# Antibody variants against an HTH domain-containing protein

The target is an HTH domain-containing protein from Eubacteriales.

Target sequence: MKGKEKAPEGANIENQPDDTTKMMVLSMLTNKPQDRYTLAAAIGISERTFREAVRQLRREGHSIISESSGRGYRLGTKKEAKVMARELRSRAYDMLRTANAMDAQIDGQVTLEEVM

Starting Fv (heavy chain H:, light chain L:, each numbered sequentially): VH: EVQLQQSGPELVKPGASVKMSCKASGYTFTNFYMHWVKQKPGQGLEWIGYIDTDDGSTKYNEKFKGKATLTSDKSSSTAYMELSSLTSEDSAVYYCARQGPLNYWGQGTLVTVSA VL: DIVMTQSPATLSVTPGDRVSLSCRASQSGIKYLHWYRQKSHESPRLLIKYISQLASGIPSRFSGSGSGSDFTLSINSVEPEDVGVYYCQNLNYDQTTFGSGTKLEIK

The two are predicted to dock like this:
């Protein structure tokens, strides 16, 4: 199989949820939070498939809110979705800052040796 | 087409164990739970448990803890149930069924426990 | 544990009758309830999922309703092929329970 390397969680294309599965996930969400194990069992899909379906639905524009504890999923407003997107950006930026600092330390060591 | 093909009937003695299979085809096996259901002759349906075929985790009806063991094999798309310490109360048809709303059912495996 | 009680235990009808089958839970707050029909010598078949959604390939004469602890399967005009045993099912993360069953017969 030839394919791009992806993040470990998303590397398995054969395990992608189909449209029917994503619609089932979406139809089960309400404005009241429900934990992911309850939702996955009610639909009868693996927990990994549930998380991937949520990821894809969010990328398609659905305002799916998860509690900060990770214990509940619900539908929210566009305002709530923007707040959550901001939090996700902040975490991604923090991860990039850490990665860049690690790269700069390595590059700095190499650069000093080369100049000297 | 989704299909669940179960192993054939079993005639076993009290105290023995039996392991039956449910081979899935027509869908991505690891995306869906597999449930197991017991039905004694002339009686209703009784839920045994389910297995998450992706990570192997299980949930059992308390009545069947210690009686039934659910496993699965991703490479062959097959779910298994083993029943231990068989008694006449275990004589039944056992179904595998996919998902949460049980939208696909195997044909059933008849287990007969006879001295 | 939640007990699902179905009534009547047996229902004898004439083709064309409108019938209702009852499923009552011992506790309120049932969220995920499904209905199945099992014909003689066959595996069960899903009829209604999530209280009121018609399953794929099921005729529109079947419908489901209810909330809390009381649920109903309705058949608008019974046909001879509808003979069988009907089961409700409560399904959640840590507990799944089938109802006691209602046998539907033709007079």
């Amino acid at each position: 199989m030839k394919g791009k390397e992806k993040a470990p969680e998303g590397a398995n294309i054969e395990n992608q949820p189909d449209d029917t599965t994503k619609m089932m996930v979406l139809s089960m969400l309400t404005n009241k939070p429900q934990d992911r194990y309850t939702l996955a069992a009610a639909i009868g899909i693996s927990e990994r498939t549930f998380r991937e379906a949520v990821r894809q639905l969010r990328r398609e524009g659905h305002s799916i809110i998860s509690e900060s504890s990770g214990r509940g999923y619900r539908l929210g407003t566009k305002k709530e979705a923007k707040v959550m997107a901001r939090e996700l950006r902040s975490r991604a930026y923090d991860m990039l800052r850490t990665a860049n600092a690690m790269d700069a330390q390595i590059d700095g060591q190499v650069t000093l040796e080369e100049v000297m | 087409e989704v299909q669940l093909q179960q192993s054939g009937p079993e005639l076993v003695k009290p105290g023995a164990s039996v392991k039956m299979s449910c081979k899935a085809s027509g869908y991505t096996f690891t995306n869906f739970y597999m449930h197991w259901v017991k039905q004694k002759p002339g009686q209703g349906l009784e839920w045994i448990g389910y297995i998450d075929t992706d990570d192997g985790s299980t949930k059992y009806n308390e009545k069947f803890k210690g009686k039934a063991t659910l496993t699965s094999d991703k490479s062959s798309s097959t779910a298994y149930m083993e029943l231990s310490s068989l008694t006449s109360e275990d004589s039944a048809v056992y179904y595998c069924a996919r998902q949460g709303p049980l939208n696909y059912w195997g044909q059933g495996t008849l287990v007969t426990v006879s001295a | 544990d939640i007990v699902m009680t179905q009534s009547p235990a047996t229902l004898s009808v004439t083709p064309g009758d409108r019938v209702s089958l009852s499923c009552r839970a011992s506790q309120s707050g049932i969220k995920y309830l499904h209905w199945y029909r099992q014909k003689s010598h066959e595996s069960p078949r899903l009829l209604i999922k999530y209280i009121s959604q018609l399953a794929s390939g099921i005729p529109s004469r079947f419908s489901g309703s209810g909330s809390g602890s009381d649920f109903t399967l309705s058949i608008n005009s019974v046909e001879p092929e509808d003979v069988g045993v009907y089961y409700c099912q409560n399904l959640n993360y840590d507990q799944t329970t089938f109802g006691s069953g209602t046998k539907l017969e033709i007079k």

Every structure and outcome here is a computed prediction, not a laboratory measurement.

## H:Q99P

In CDR-H3, H:Q99 hydrogen-bonds to the backbone of target I43 and rests against G44 (unprefixed residues are the target's throughout). Proline is disfavored by the calculation. The variant has no reliable pose, possibly because proline cannot donate that bond and constrains the loop.

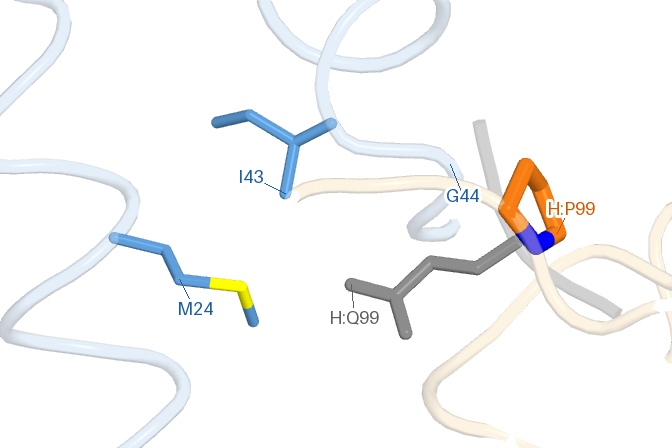
H:Q99P near M24, I43 and G44, with the old side chain gray, the new one orange and target residues blue. The close-ups each come from a single predicted structure, whose polar contacts are dashed; a bond that most other predictions lack is treated as absent in the text.

## H:G100I

The neighboring H:G100 forms a backbone-to-backbone hydrogen bond with I43, at the end of a target helix. Isoleucine is predicted to be damaging. No dependable placement emerges, and a branched side chain may crowd this close approach.

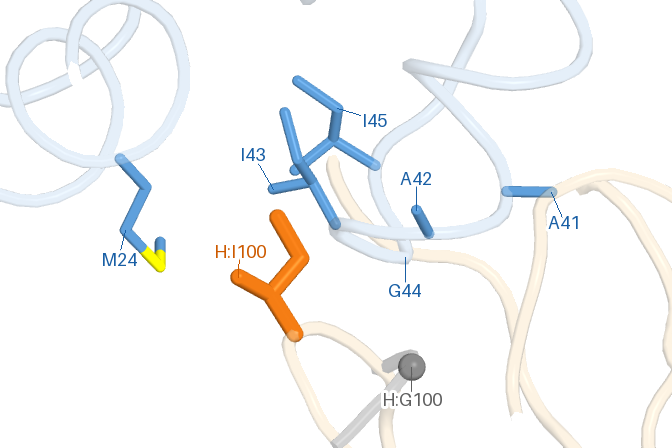
H:G100I laid onto the parent's pose, with M24 and A41 through I45.

## H:D52Y

H:D52 of CDR-H2 lies against S46 and hydrogen-bonds to the E47 backbone. The calculation disfavors tyrosine and leaves the pose uncertain. A small carboxylate suits the exposed backbone amides at the start of a helix, which a bulky ring probably cannot engage in the same way.

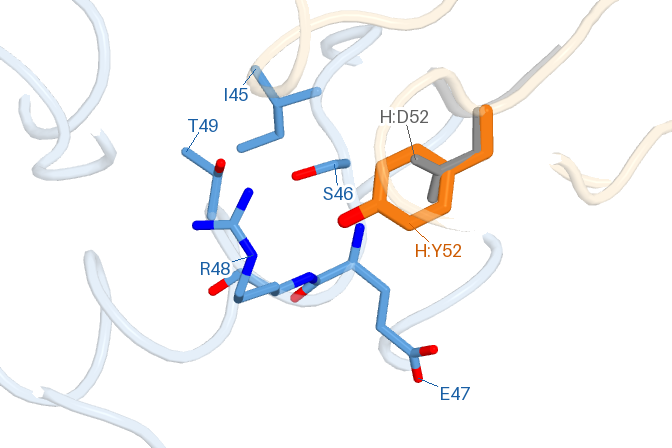
H:D52Y superimposed on the parent's pose, beside I45 through T49.

## H:F32L

In CDR-H1, H:F32 contacts the hydrophobic loop residue I45. Leucine is predicted to be advantageous, and this variant becomes the parent sequence. The I45 contact persists, while H:T28 gains a hydrogen bond to the E14 backbone and L:Y32 loses its bond to Q34. A smaller, more flexible nonpolar group may settle better against I45.

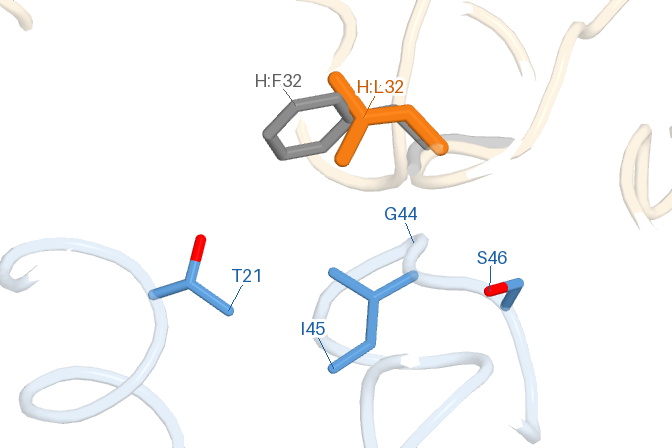
H:F32L with T21, G44, I45 and S46.

## H:G100I with H:L32

Isoleucine again replaces H:G100, whose backbone still bonds to I43 in the new parent sequence. The edit is strongly disfavored. The pose is again unresolved, suggesting that H:L32 does not relieve the presumed crowding.

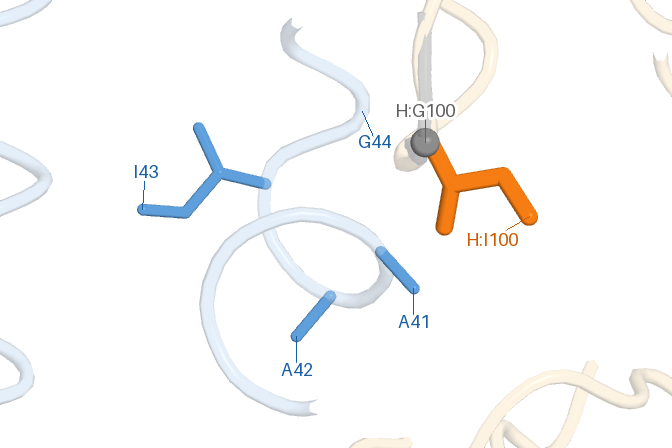
H:G100I laid onto the parent's pose, near A41 through G44.

## H:L32Y

Tyrosine replaces H:L32, which touches I45. The calculation finds this highly damaging and yields no trustworthy pose. Since phenylalanine could be accommodated, the added hydroxyl may be too large or too polar for the site.

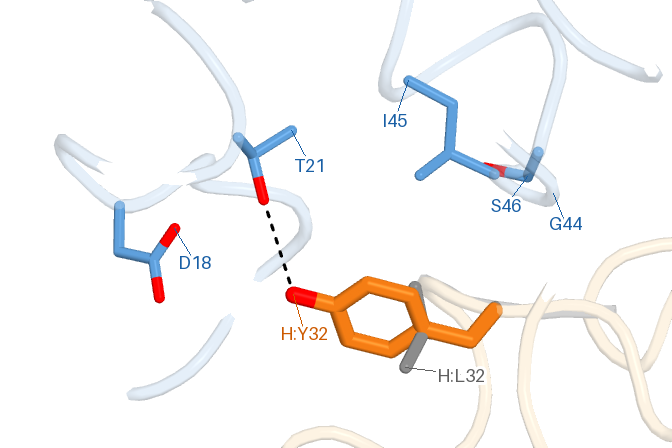
H:L32Y with D18, T21, G44, I45 and S46.

## H:G100M

Methionine is the next substitute for H:G100, the backbone partner of I43. It is disfavored relative to the parent sequence. H:M100 contacts A42 and I43, but the backbone bond disappears, as does the bond from H:T28 to E14. An unbranched side chain apparently fits more easily than isoleucine, yet still disturbs the approach that glycine allows.

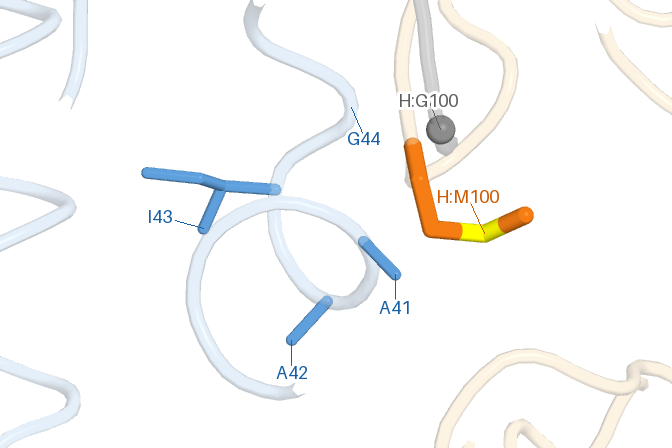
H:G100M beside A41 through G44.

## H:Y33W

H:Y33 of CDR-H1 covers A41, G44, I45 and S46, and its backbone hydrogen-bonds to that of G44. Tryptophan is predicted to be tolerated, with no clear gain, so the parent sequence stands. H:W33 keeps the G44 bond, trades S46 for A40 and adds a hydrogen bond to the I45 backbone. H:D54 now touches S46, but H:D52 loses its bond to E47, so gains and losses may cancel.

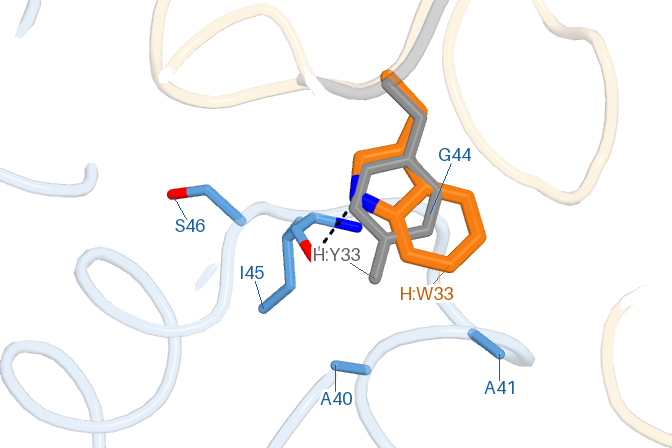
H:Y33W with A40, A41, G44, I45 and S46.

## L:Y50E

L:Y50 of CDR-L2 lies against the helical residues M24 and M28 and hydrogen-bonds to the A42 backbone. Glutamate is heavily disfavored by the calculation, and the antibody has no well-defined placement. A carboxylate is probably a poor partner for the methionines, and it cannot donate a hydrogen bond as the tyrosine hydroxyl can.

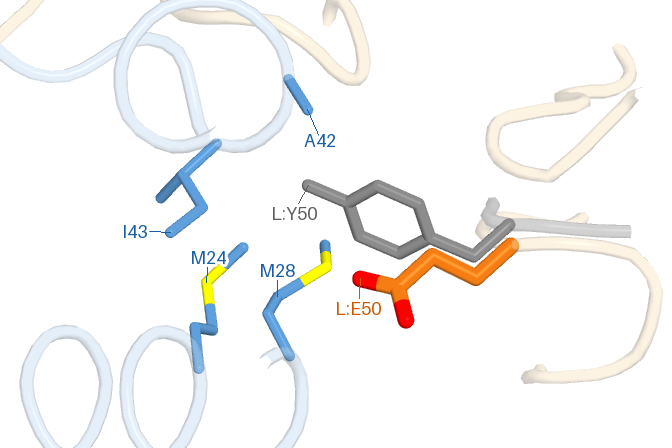
L:Y50E near M24, M28, A42 and I43.

## H:L32D

Aspartate replaces H:L32 and its nonpolar contact with I45. The edit is predicted to be damaging. H:D32 only grazes G44 and I45. H:T30 and H:N31 gain contacts around N15 and Q16, but H:T28 loses E14, H:Y33 loses S46 and H:D52 loses E47. A short, charged side chain seems unable to hold the loop against I45.

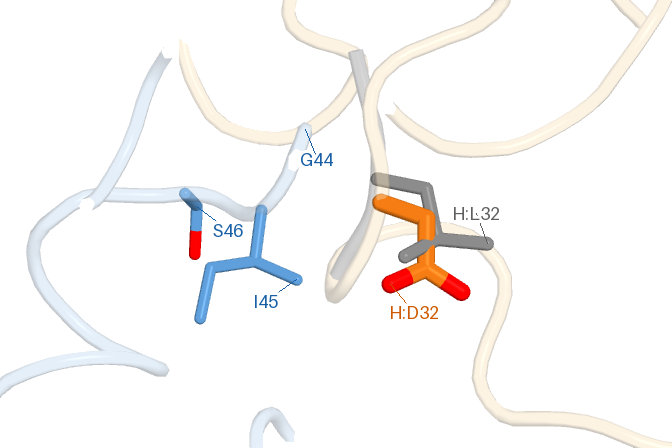
H:L32D beside G44, I45 and S46.

## H:D54W

In CDR-H2, H:D54 lies against R48 and forms a salt bridge with it. Tryptophan is tolerated, leaving the prediction essentially unchanged, and is not carried forward. H:W54 contacts N15 and R48, while L:Y32 regains its bond to Q34 and H:T28 loses E14. An aromatic surface against the arginine may compensate for the missing charge pair.

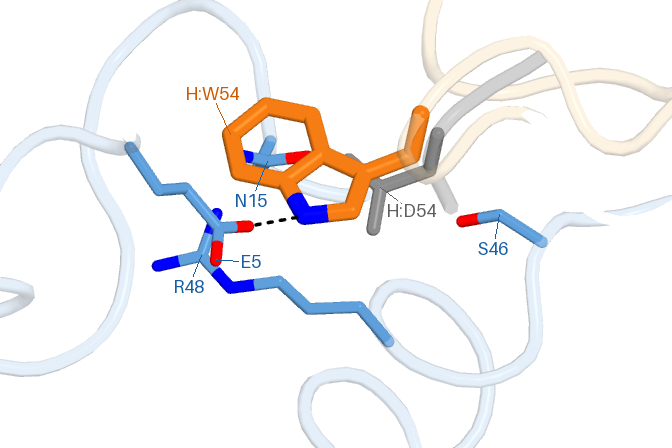
H:D54W with E5, N15, S46 and R48.

## H:D52E

This edit lengthens H:D52, the partner of S46 and the E47 backbone, by one methylene group. The calculation disfavors it. H:E52 retains both interactions, but H:Y33 loses contact with S46 and H:D54 no longer lies snugly against R48. The extra length may push these neighbors away, which, as with tyrosine, points to limited room.

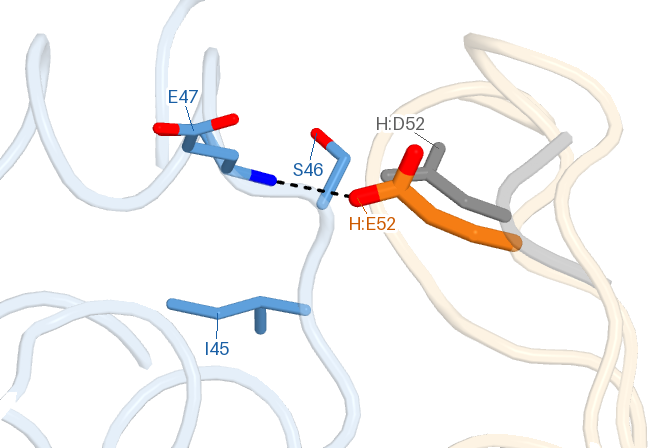
H:D52E beside I45, S46 and E47.

## H:Y33D

Aspartate replaces H:Y33, which spans A41 and G44 through S46. A large penalty is predicted, and no convincing pose is found. The likely cause is a charge placed against a mostly nonpolar patch.

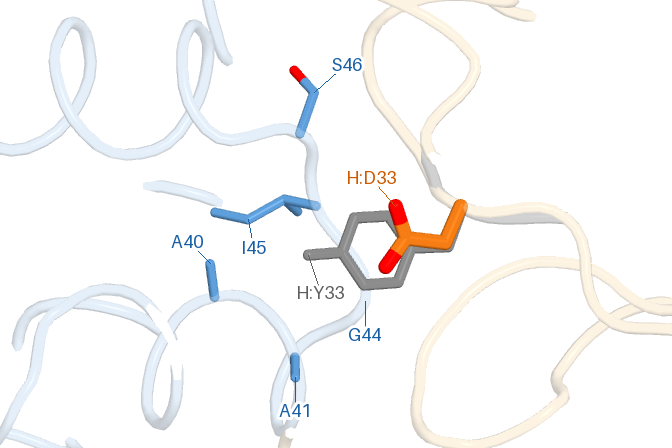
H:Y33D laid onto the parent's pose, with A40, A41, G44, I45 and S46.

## H:Y33L

Leucine now replaces H:Y33, with its contacts to A41, G44, I45 and S46. It is strongly favored by the calculation and joins H:L32 in the parent sequence. H:L33 keeps A41, G44, I45 and the backbone bond to G44, giving up S46. The contacts alone do not explain so large a gain, although a compact hydrophobic group may fit this patch better than either aromatic residue.

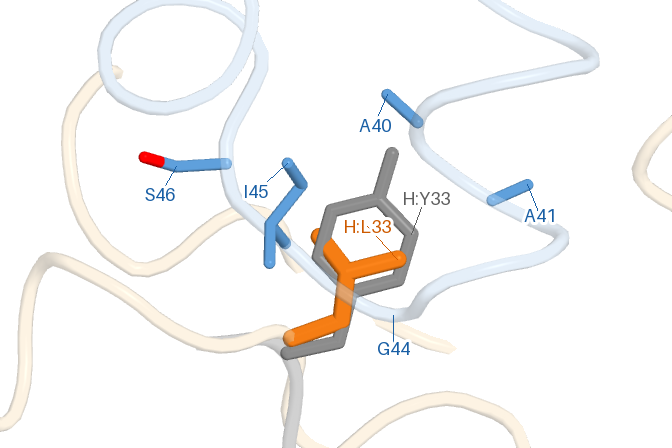
H:Y33L with A40, A41, G44, I45 and S46.

## H:L102N

H:L102 in CDR-H3 makes no consistent contact with the target. Asparagine is predicted to be severely damaging. H:N102 also stays clear of the target, but H:Q99 loses I43 and G44, the H:G100 backbone bonds to I43, and H:P101 meets T20 and M24. This rearrangement suggests that leucine supports the shape of the loop.

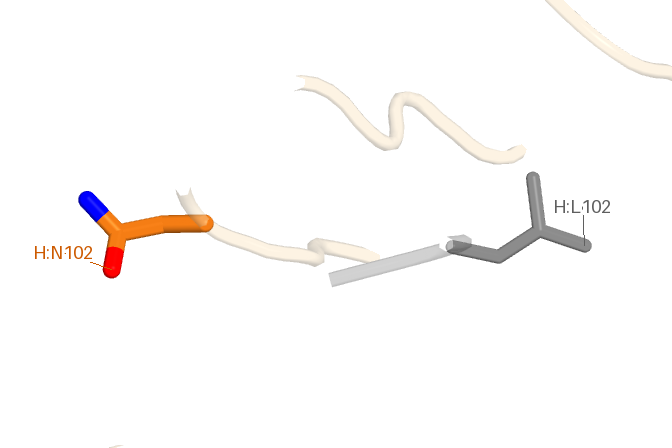
H:L102N with the old binder laid onto the new pose and no target residue close enough to draw.

## H:Q99P with H:L32 and H:L33

Proline again replaces H:Q99, which bonds to the I43 backbone and touches G44. The calculation disfavors the edit in this background too. H:P99 makes no lasting target contact, consistent with a need for glutamine's reach and hydrogen bonding.

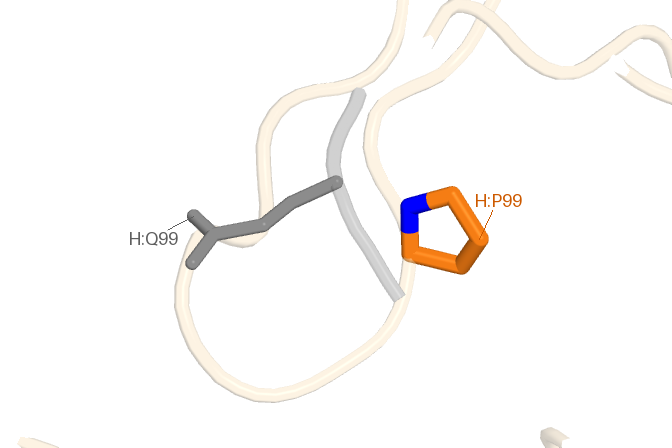
H:Q99P with the old binder laid onto the new pose and no target residue near enough to show.

## The resulting design

The best design carries H:F32L and H:Y33L. It is strongly favored over the starting Fv, and its interface is predicted with moderate confidence.

Final Fv: VH: EVQLQQSGPELVKPGASVKMSCKASGYTFTNLLMHWVKQKPGQGLEWIGYIDTDDGSTKYNEKFKGKATLTSDKSSSTAYMELSSLTSEDSAVYYCARQGPLNYWGQGTLVTVSA VL: DIVMTQSPATLSVTPGDRVSLSCRASQSGIKYLHWYRQKSHESPRLLIKYISQLASGIPSRFSGSGSGSDFTLSINSVEPEDVGVYYCQNLNYDQTTFGSGTKLEIK

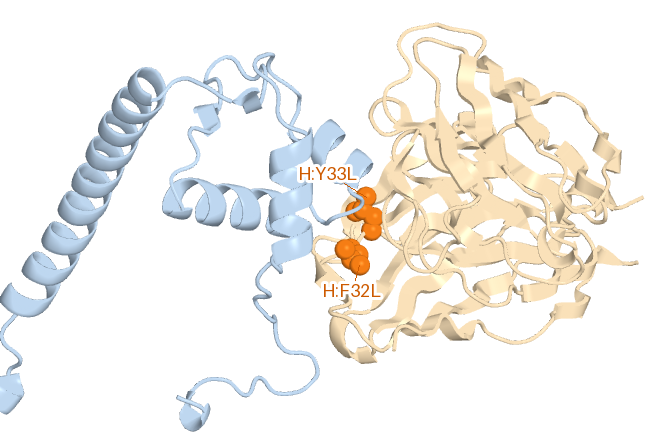
The whole final complex, with the target pale blue, the binder pale orange and the changed side chains as orange spheres.

## What the target wants from a binder

The modelled interface centers on A41 through T49, where a short loop joins two helices. The predictions favor medium-sized aliphatic side chains here: H:L32 against I45, and H:L33 against A41, G44 and I45. They disfavor aspartate at either position and tyrosine at position 32.

Exposed target backbone supplies the polar anchors. G44 pairs with the backbone of H:L33, and S46 with those of H:T30 and H:N31. The predictions favor glutamine over proline at H:Q99, facing I43, and a short aspartate at H:D52, facing E47. R48 is less selective, accepting either a salt bridge or an aromatic contact from the H:D54 position.

On the light chain, L:Y50 and L:Y32 cover the methionine patch, and L:Y32 and L:L91 meet A42. Tyrosine is much preferred to glutamate at L:Y50. Finally, the predictions favor preserving CDR-H3, avoiding bulk at H:G100 and keeping the hydrophobic H:L102, which appears to matter without touching the target.